Interviewer: The binder covers a mostly helical surface of a HEAT repeat domain-containing protein from Sphingobacteriales, where acidic side chains border a hydrophobic patch.

The target is: MLSQQLLAKLISSTIGKAKVLELTSTITEQQFPLCDLIDLTFHPDKKIAFRASWILENVLMQNANAYVTDLPYLLHRFPEVNHASSQRHYANILTRLTSSKGHPDIKAALANINMEPVVEKLFDWMIDPKVLVAVKCSAAEALMHLSQRYDWITEELRNQLEFLMRNGTAALQARGKMILKKIQTKS

The starting minibinder is: MSEEEIYRKFEKAYRRALERRIREQGELSEAERARAFRRMERYFLMYMLNSDGSEEDLRFLLSFFD

Folding the sequences together gives this model.
């Protein structure tokens, strides 16, 4: 029977994708509490936090609708995410959860949660030069999804990208152009 | 130009934009006022963290408060 302590021990050493998928299956089959997994993503050992975040992304990518009741806790903890490896996984999670093509139960649950603290954190990531470009791209995608609910996001995201691309790396400029095109084609 | 001087330029632009918004569309809610202030501070940080100090970049960012 998987416990939080056993899971922390199992991910205290290097693991690969096959083990992540195995643990993902164990977590879902045994109905392991998602809040305990979320807590591990904030573990003081950065390797454990990273590996827990990787597993959390896989769990939610496979079946987020099984965890609808955990969404308030997930989103409450989201603004605390500051570790680079965890940022990537949490950004991907947000992009999936906010998608208009997601499960209706997810959509309904999110509508009952004030996500402005999440929006503010995503914009903080956009302007932070220490945040990886790939994370900024996922954050921008999530912001575009959230613009359906918070209509001020679209103009703000465009403004930030226009400035950041003036001084950004070639990678940021290339990815920023793609994001700007997506903003222009969505209504 | 000092960090303080740059911050005051953003603060001044923010204040003028806020006054114009209120004049044209009426008083802001508490949430709207808080968001406008956080936006000003984020633009200041965006300049300080991502620009090499060019005055052209400063004018570009300040123009978003027009």
């Amino acid at each position: 029977m998987l416990s939080q302590q056993l899971l922390a021990k199992l991910i205290s050493s290097t693991i690969g994708k096959a083990k992540v998928l195995e643990l993902t299956s164990t977590i879902t089959e045994q109905q392991f509490p998602l809040c305990d997994l979320i807590d591990l993503t904030f573990h003081p050992d950065k390797k454990i936090a990273f590996r827990a975040s990787w597993i959390l992304e896989n769990v939610l990518m496979q079946n987020a609708n099984a965890y609808v009741t955990d969404l308030p806790y997930l989103l409450h903890r989201f603004p605390e995410v500051n570790h680079a490896s965890s940022q990537r996984h949490y950004a991907n999670i947000l992009t999936r959860l906010t998608s208009s093509k997601g499960h209706p139960d997810i959509k309904a649950a999110l509508a009952n949660i004030n996500m402005e603290p999440v929006v503010e954190k995503l914009f903080d990531w956009m302007i932070d030069p220490k945040v990886l470009v790939a994370v900024k791209c996922s954050a921008a995608e999530a912001l575009m999804h959230l613009s359906q609910r918070y209509d001020w996001i679209t103009e703000e995201l465009r403004n930030q990208l226009e400035f950041l691309m003036r001084n950004g790396t070639a990678a940021l400029q290339a990815r920023g152009k793609m994001i700007l095109k997506k903003i222009q084609t969505k209504s | 130009m000092s960090e303080e001087e740059i911050y005051r330029k953003f603060e001044k632009a923010y204040r003028r934009a806020l006054e114009r918004r209120i004049r044209e569309q009426g008083e802001l809610s508490e949430a709207e006022r808080a968001r406008a202030f956080r936006r000003m501070e984020r633009y200041f940080l965006m300049y300080m963290l991502n620009s090499d100090g060019s005055e052209e970049d400063l004018r570009f960012l300040l123009s978003f408060f027009d």

How should we read the substitutions?

Designer: Structures and outcomes alike come from a prediction model and may not hold for real binding. Residues numbered above 100 are the target's, the rest the binder's. Each mutant is made from the current lead, initially the starting design, and replaces it only by improving on it.

Interviewer: What about N50F with F60E? N50 hydrogen-bonds to the I127 backbone and touches L164, while F60 lies against E162, F163 and R166.

Designer: The pair is predicted to be very harmful. F50 meets I127 and L164, but E60 keeps only a salt bridge to R166. Losing the ring's cover over F163 may contribute.

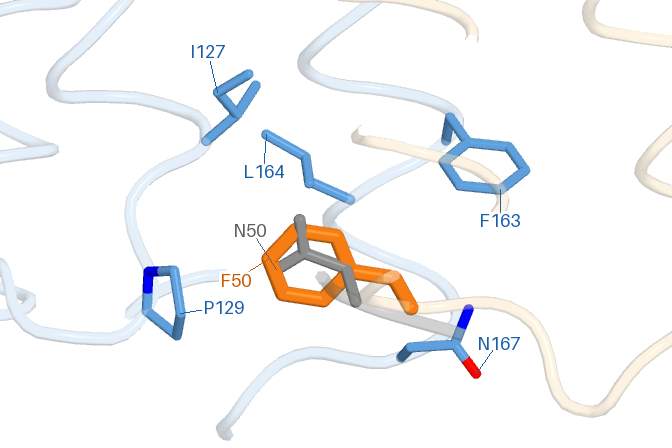
N50F near I127, L164 and N167, with the old side chain gray, the new one orange and target residues blue. Each close-up shows one of several predicted models, with close polar atoms joined by dashes; the description keeps to bonds found in a majority of the models.

Interviewer: And R42Y with L61Q? R42 pairs with E120 and D124, bonds to the E120 backbone and touches F123 and I127. L61 contacts F163.

Designer: They are expected to hurt badly, and the binder cannot be placed reliably. Removing a positive charge between two acids is a plausible cause, as is making position 61 polar.

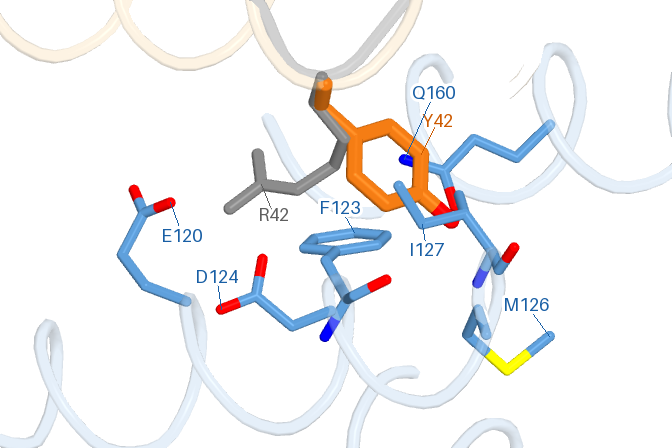
R42Y overlaid on the lead's pose, near E120, D124 and I127.

Interviewer: Suppose we take F60Q and F64W. F60 spans E162, F163 and R166, and F64 rests on N159.

Designer: That is predicted to be harmful. W64 adds contact with F163, but Q60 merely hydrogen-bonds to R166, probably a poor trade for aromatic packing.

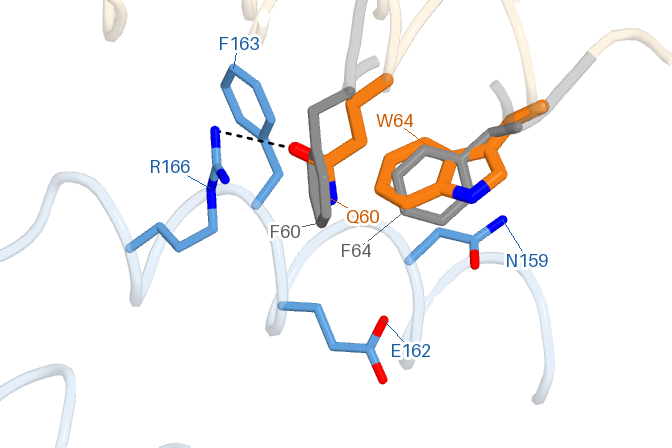
F60Q and F64W beside N159, F163 and R166.

Interviewer: How do R39F and N50L fare? R39 forms a salt bridge with E156, and N50 has its backbone bond to I127.

Designer: They are expected to help greatly, and this mutant becomes the current lead. F39 nestles against F123, W152 and E156, while L50 touches I127 and P129. Burying more hydrophobic surface likely outweighs the lost polar bonds.

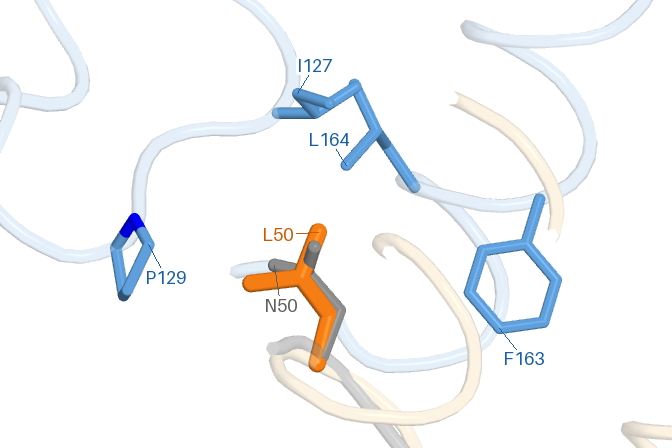
N50L beside I127, P129 and L164.

Interviewer: What if F39R takes that ring off F123 and W152, while F64K alters the contact with N159?

Designer: The combination is predicted to be harmful. R39 regains E156, and K64 pairs with E162. The added salt bridges apparently cannot replace the two rings.

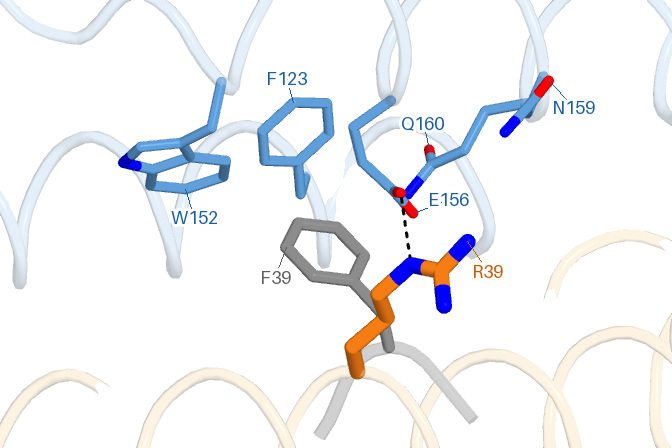
F39R near F123, W152 and E156.

Interviewer: Consider R42K with L50Y. R42 bridges E120 and D124, and L50 sits against I127 and P129.

Designer: Expect them to hurt considerably, by the prediction. K42 keeps both salt bridges but loses the backbone bond. Y50 bonds to the I127 backbone and also reaches F163 and L164. These contacts don't explain the drop, though a ring may be too bulky at 50.

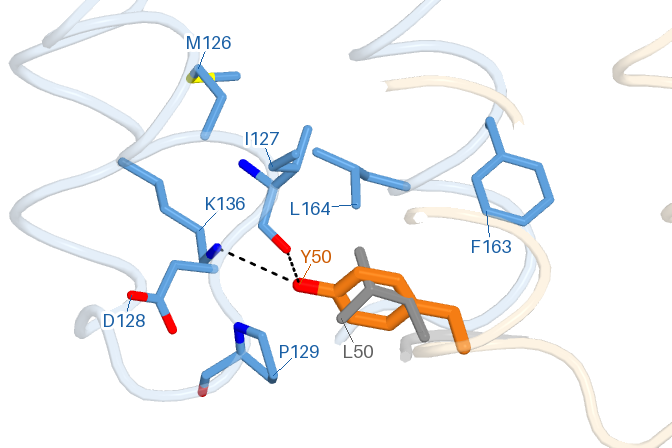
L50Y among I127, P129, F163 and L164.

Interviewer: What happens with R35W and L45I? R35 leans on W152, and L45 on I127.

Designer: This mutant is predicted to be very harmful, with no dependable binding position. Tryptophan removes a charge near an acidic area, and branched isoleucine suits helices less than leucine. Either could matter.

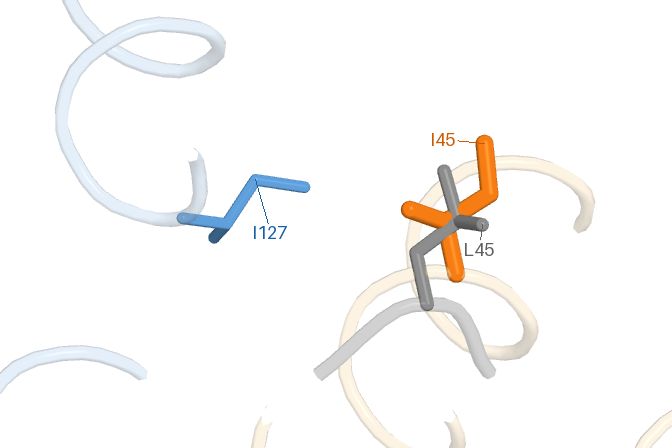
L45I overlaid on the lead's pose, beside I127.

Interviewer: How about E3R, M46L and L50N? E3 has no lasting target contact, M46 touches I127, Q160, F163 and L164, and L50 meets I127 and P129.

Designer: Together they are predicted to be helpful, and all three enter the current lead. L46 keeps methionine's partners, N50 restores the backbone bond, and R3 stays off the target. The restored bond or leucine's lower flexibility might be responsible.

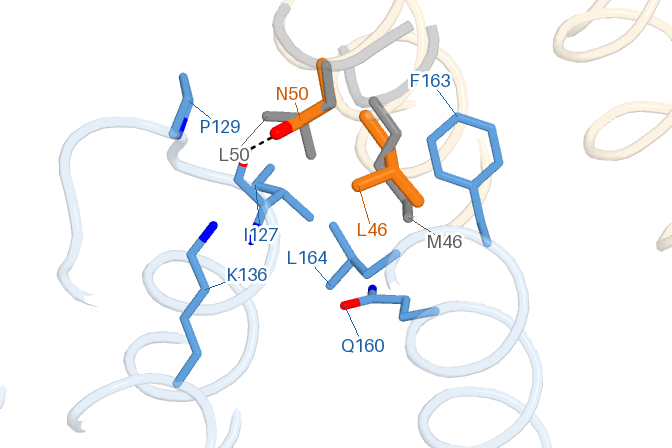
M46L and L50N near I127, F163 and L164.

Interviewer: Take L45I, L46D and L61Y. Those leucines cover I127, the patch from I127 to L164, and F163, respectively.

Designer: The set is expected to hurt severely, leaving the binder's placement uncertain. Burying aspartate among hydrophobic residues is probably costly, though its effect isn't isolated.

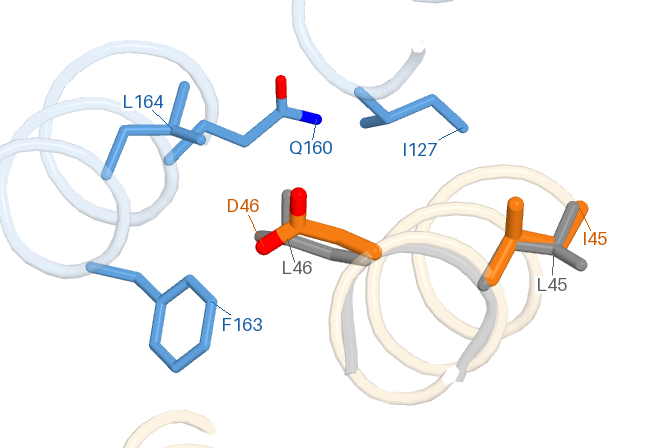
L46D and L45I overlaid on the lead's pose, near I127, F163 and L164.

Interviewer: And F39Q, Y43L and S51Q? F39 contacts F123, W152 and E156, Y43 hydrogen-bonds to E156 and N159, and S51, in a loop, grazes F163.

Designer: These are predicted to be strongly harmful. Q39 holds only E156, and neither L43 nor Q51 keeps a steady contact. Losing both aromatic packing and tyrosine's bonds is the likely reason.

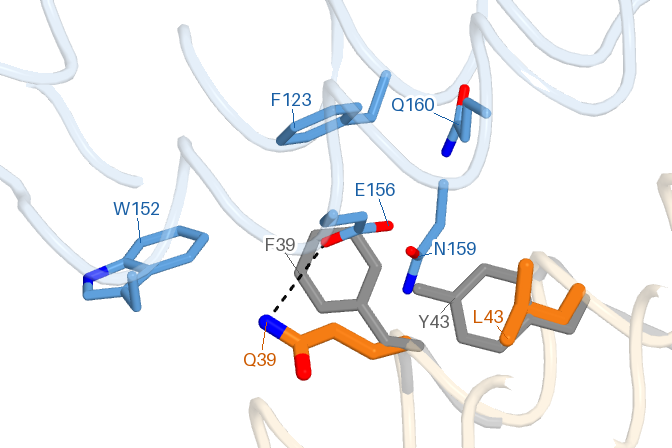
F39Q and Y43L near F123, W152, E156 and N159.

Interviewer: What of L46A with E56Y? L46 sits in the hydrophobic patch, while E56 just brushes R166.

Designer: The pair is predicted to be harmless, without improving on the current lead. A46 still touches I127 and F163, and Y56 rests on R166. New contacts, from Y43 to Q160 and N50 to F163, may compensate for the smaller side chain.

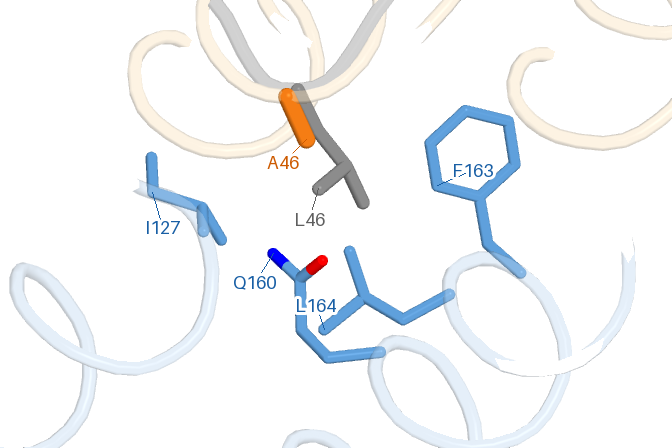
L46A beside I127, Q160, F163 and L164.

Interviewer: Now Y43R and L49I. Y43 bonds to E156 and N159, and L49 touches P129.

Designer: They are expected to hurt. I49 keeps P129, while R43 pairs with E156 but loses N159. Tyrosine's reach to both partners seems preferable to one salt bridge.

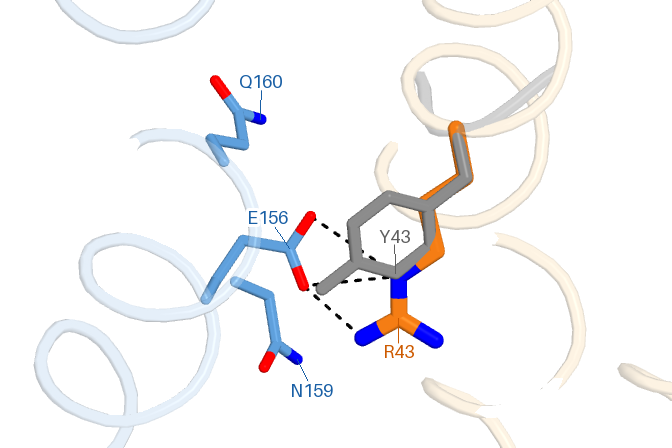
Y43R near E156, N159 and Q160.

Interviewer: How do R42K, L46M and L61M compare? R42 holds E120 and D124, L46 occupies the patch, and L61 touches F163.

Designer: All together are predicted to be harmless, so the current lead stays. K42 keeps both salt bridges, and the methionines keep the leucines' partners. Since lysine is tolerated here, L50Y looks the likelier cause of the earlier drop with R42K.

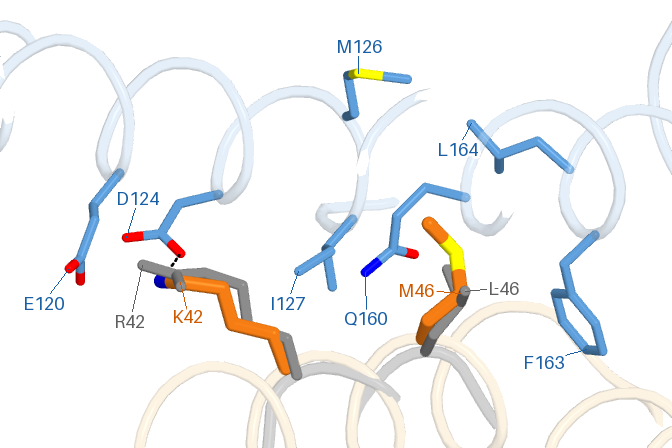
R42K and L46M near E120, D124, I127 and F163.

Interviewer: What about F44L, F60E and F64K? F44 makes no steady target contact, F60 covers E162, F163 and R166, and F64 meets N159.

Designer: The prediction is that they hurt a great deal. L44 stays off the target, K64 still touches N159, and E60 holds only R166. Again a polar residue at 60 uncovers F163, which probably contributes.

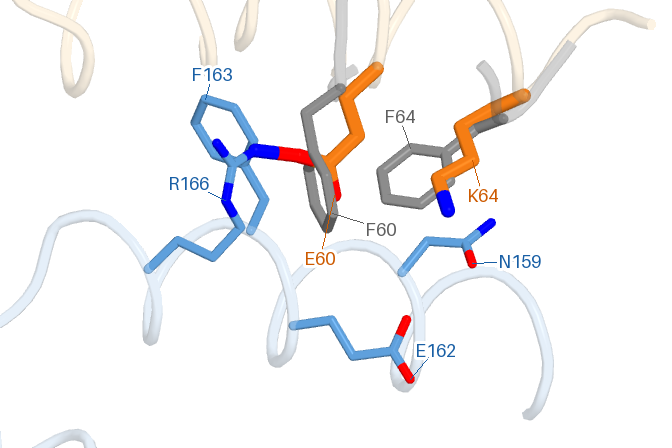
F60E and F64K near N159, F163 and R166.

Interviewer: Suppose R38E accompanies L46A. R38 forms a salt bridge with E120, and L46 packs into the patch.

Designer: That is predicted to be highly harmful, and no trustworthy complex emerges. L46A was tolerated alongside E56Y, so suspicion falls on E38, whose charge would repel E120.

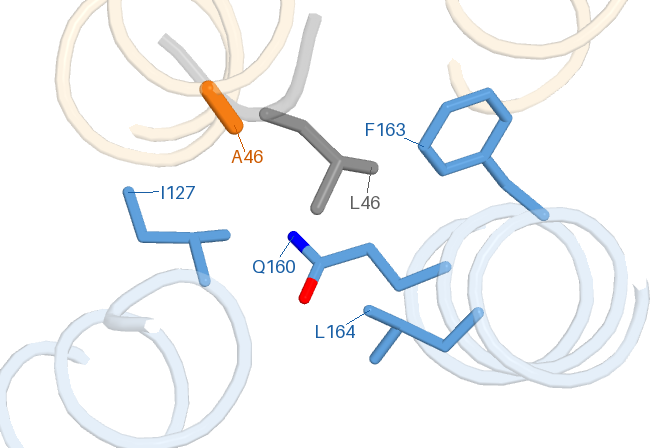
L46A overlaid on the lead's pose, near I127, F163 and L164.

Interviewer: And R38T with L46I, replacing the same E120 partner and the same leucine?

Designer: These are expected to hurt sharply, again without a reliable placement. Threonine is neutral, so simply losing the salt bridge may be enough, although isoleucine could also fit poorly.

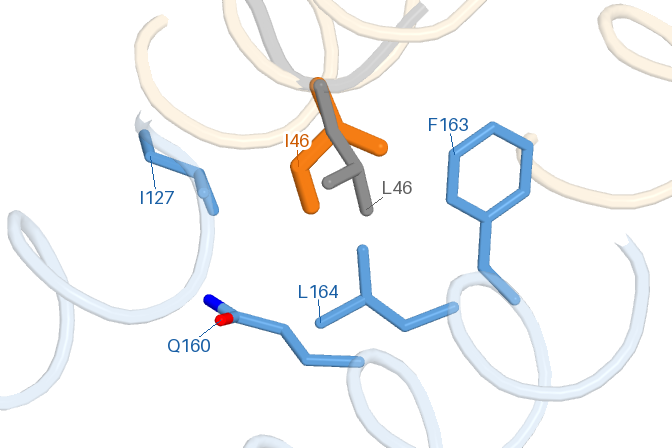
L46I near I127, F163 and L164.

Interviewer: What do F10L and D57A do? F10 has no steady target contact, while D57 lies against F163 and pairs with R166.

Designer: They are predicted to be helpful, and both join the current lead. L10 stays off the target, A57 only skims F163 and R166, and Y47 now reaches F163. Removing a charge beside that ring may be beneficial, but F10L could act through the binder's fold.

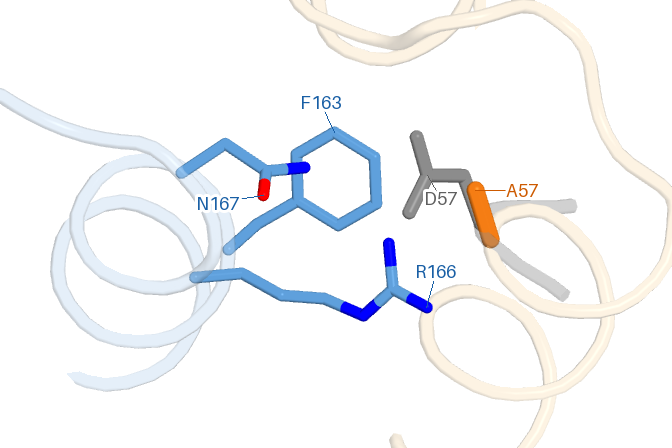
D57A beside F163, R166 and N167.

Interviewer: Which design is best overall?

Designer: That last mutant, predicted to be far better than the start, with a confidently modelled interface. It carries E3R, F10L, R39F, M46L and D57A.

Its sequence is: MSREEIYRKLEKAYRRALERRIREQGELSEAERARAFRFMERYFLLYMLNSDGSEEALRFLLSFFD

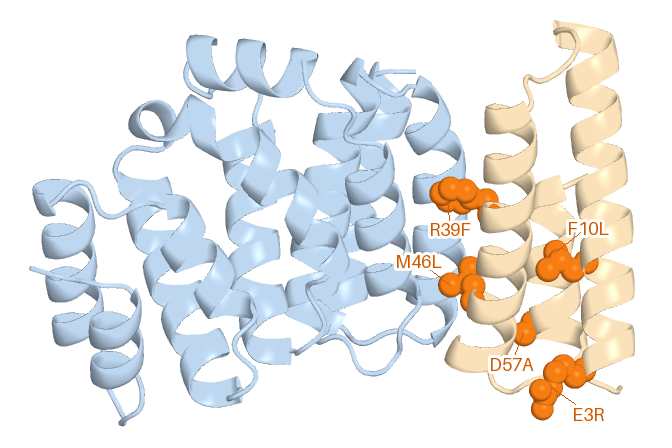
The final complex, with the target pale blue, the binder pale orange and side chains that differ from the start as orange spheres.

Interviewer: So what does this target want from a binder?

Designer: The predictions favor positive charges facing the acidic edge: R35 by E116, R38 by E120, and arginine or lysine at 42 between E120 and D124. They favor phenylalanine at 39 against F123 and W152, and tyrosine at 43 bonding to E156 and N159. The patch of I127, F163 and L164 suits leucine or methionine at 46, with F60 and L61 covering F163 and F64 beside N159. At 50, asparagine can bond to the I127 backbone, though leucine also serves.

They disfavor losing the positive charge at 38 or 42, an acid at 46, a bulky ring at 50, and trading the aromatics at 39, 43 or 60 for polar contacts. Because the substitutions came in groups, each preference remains an inference.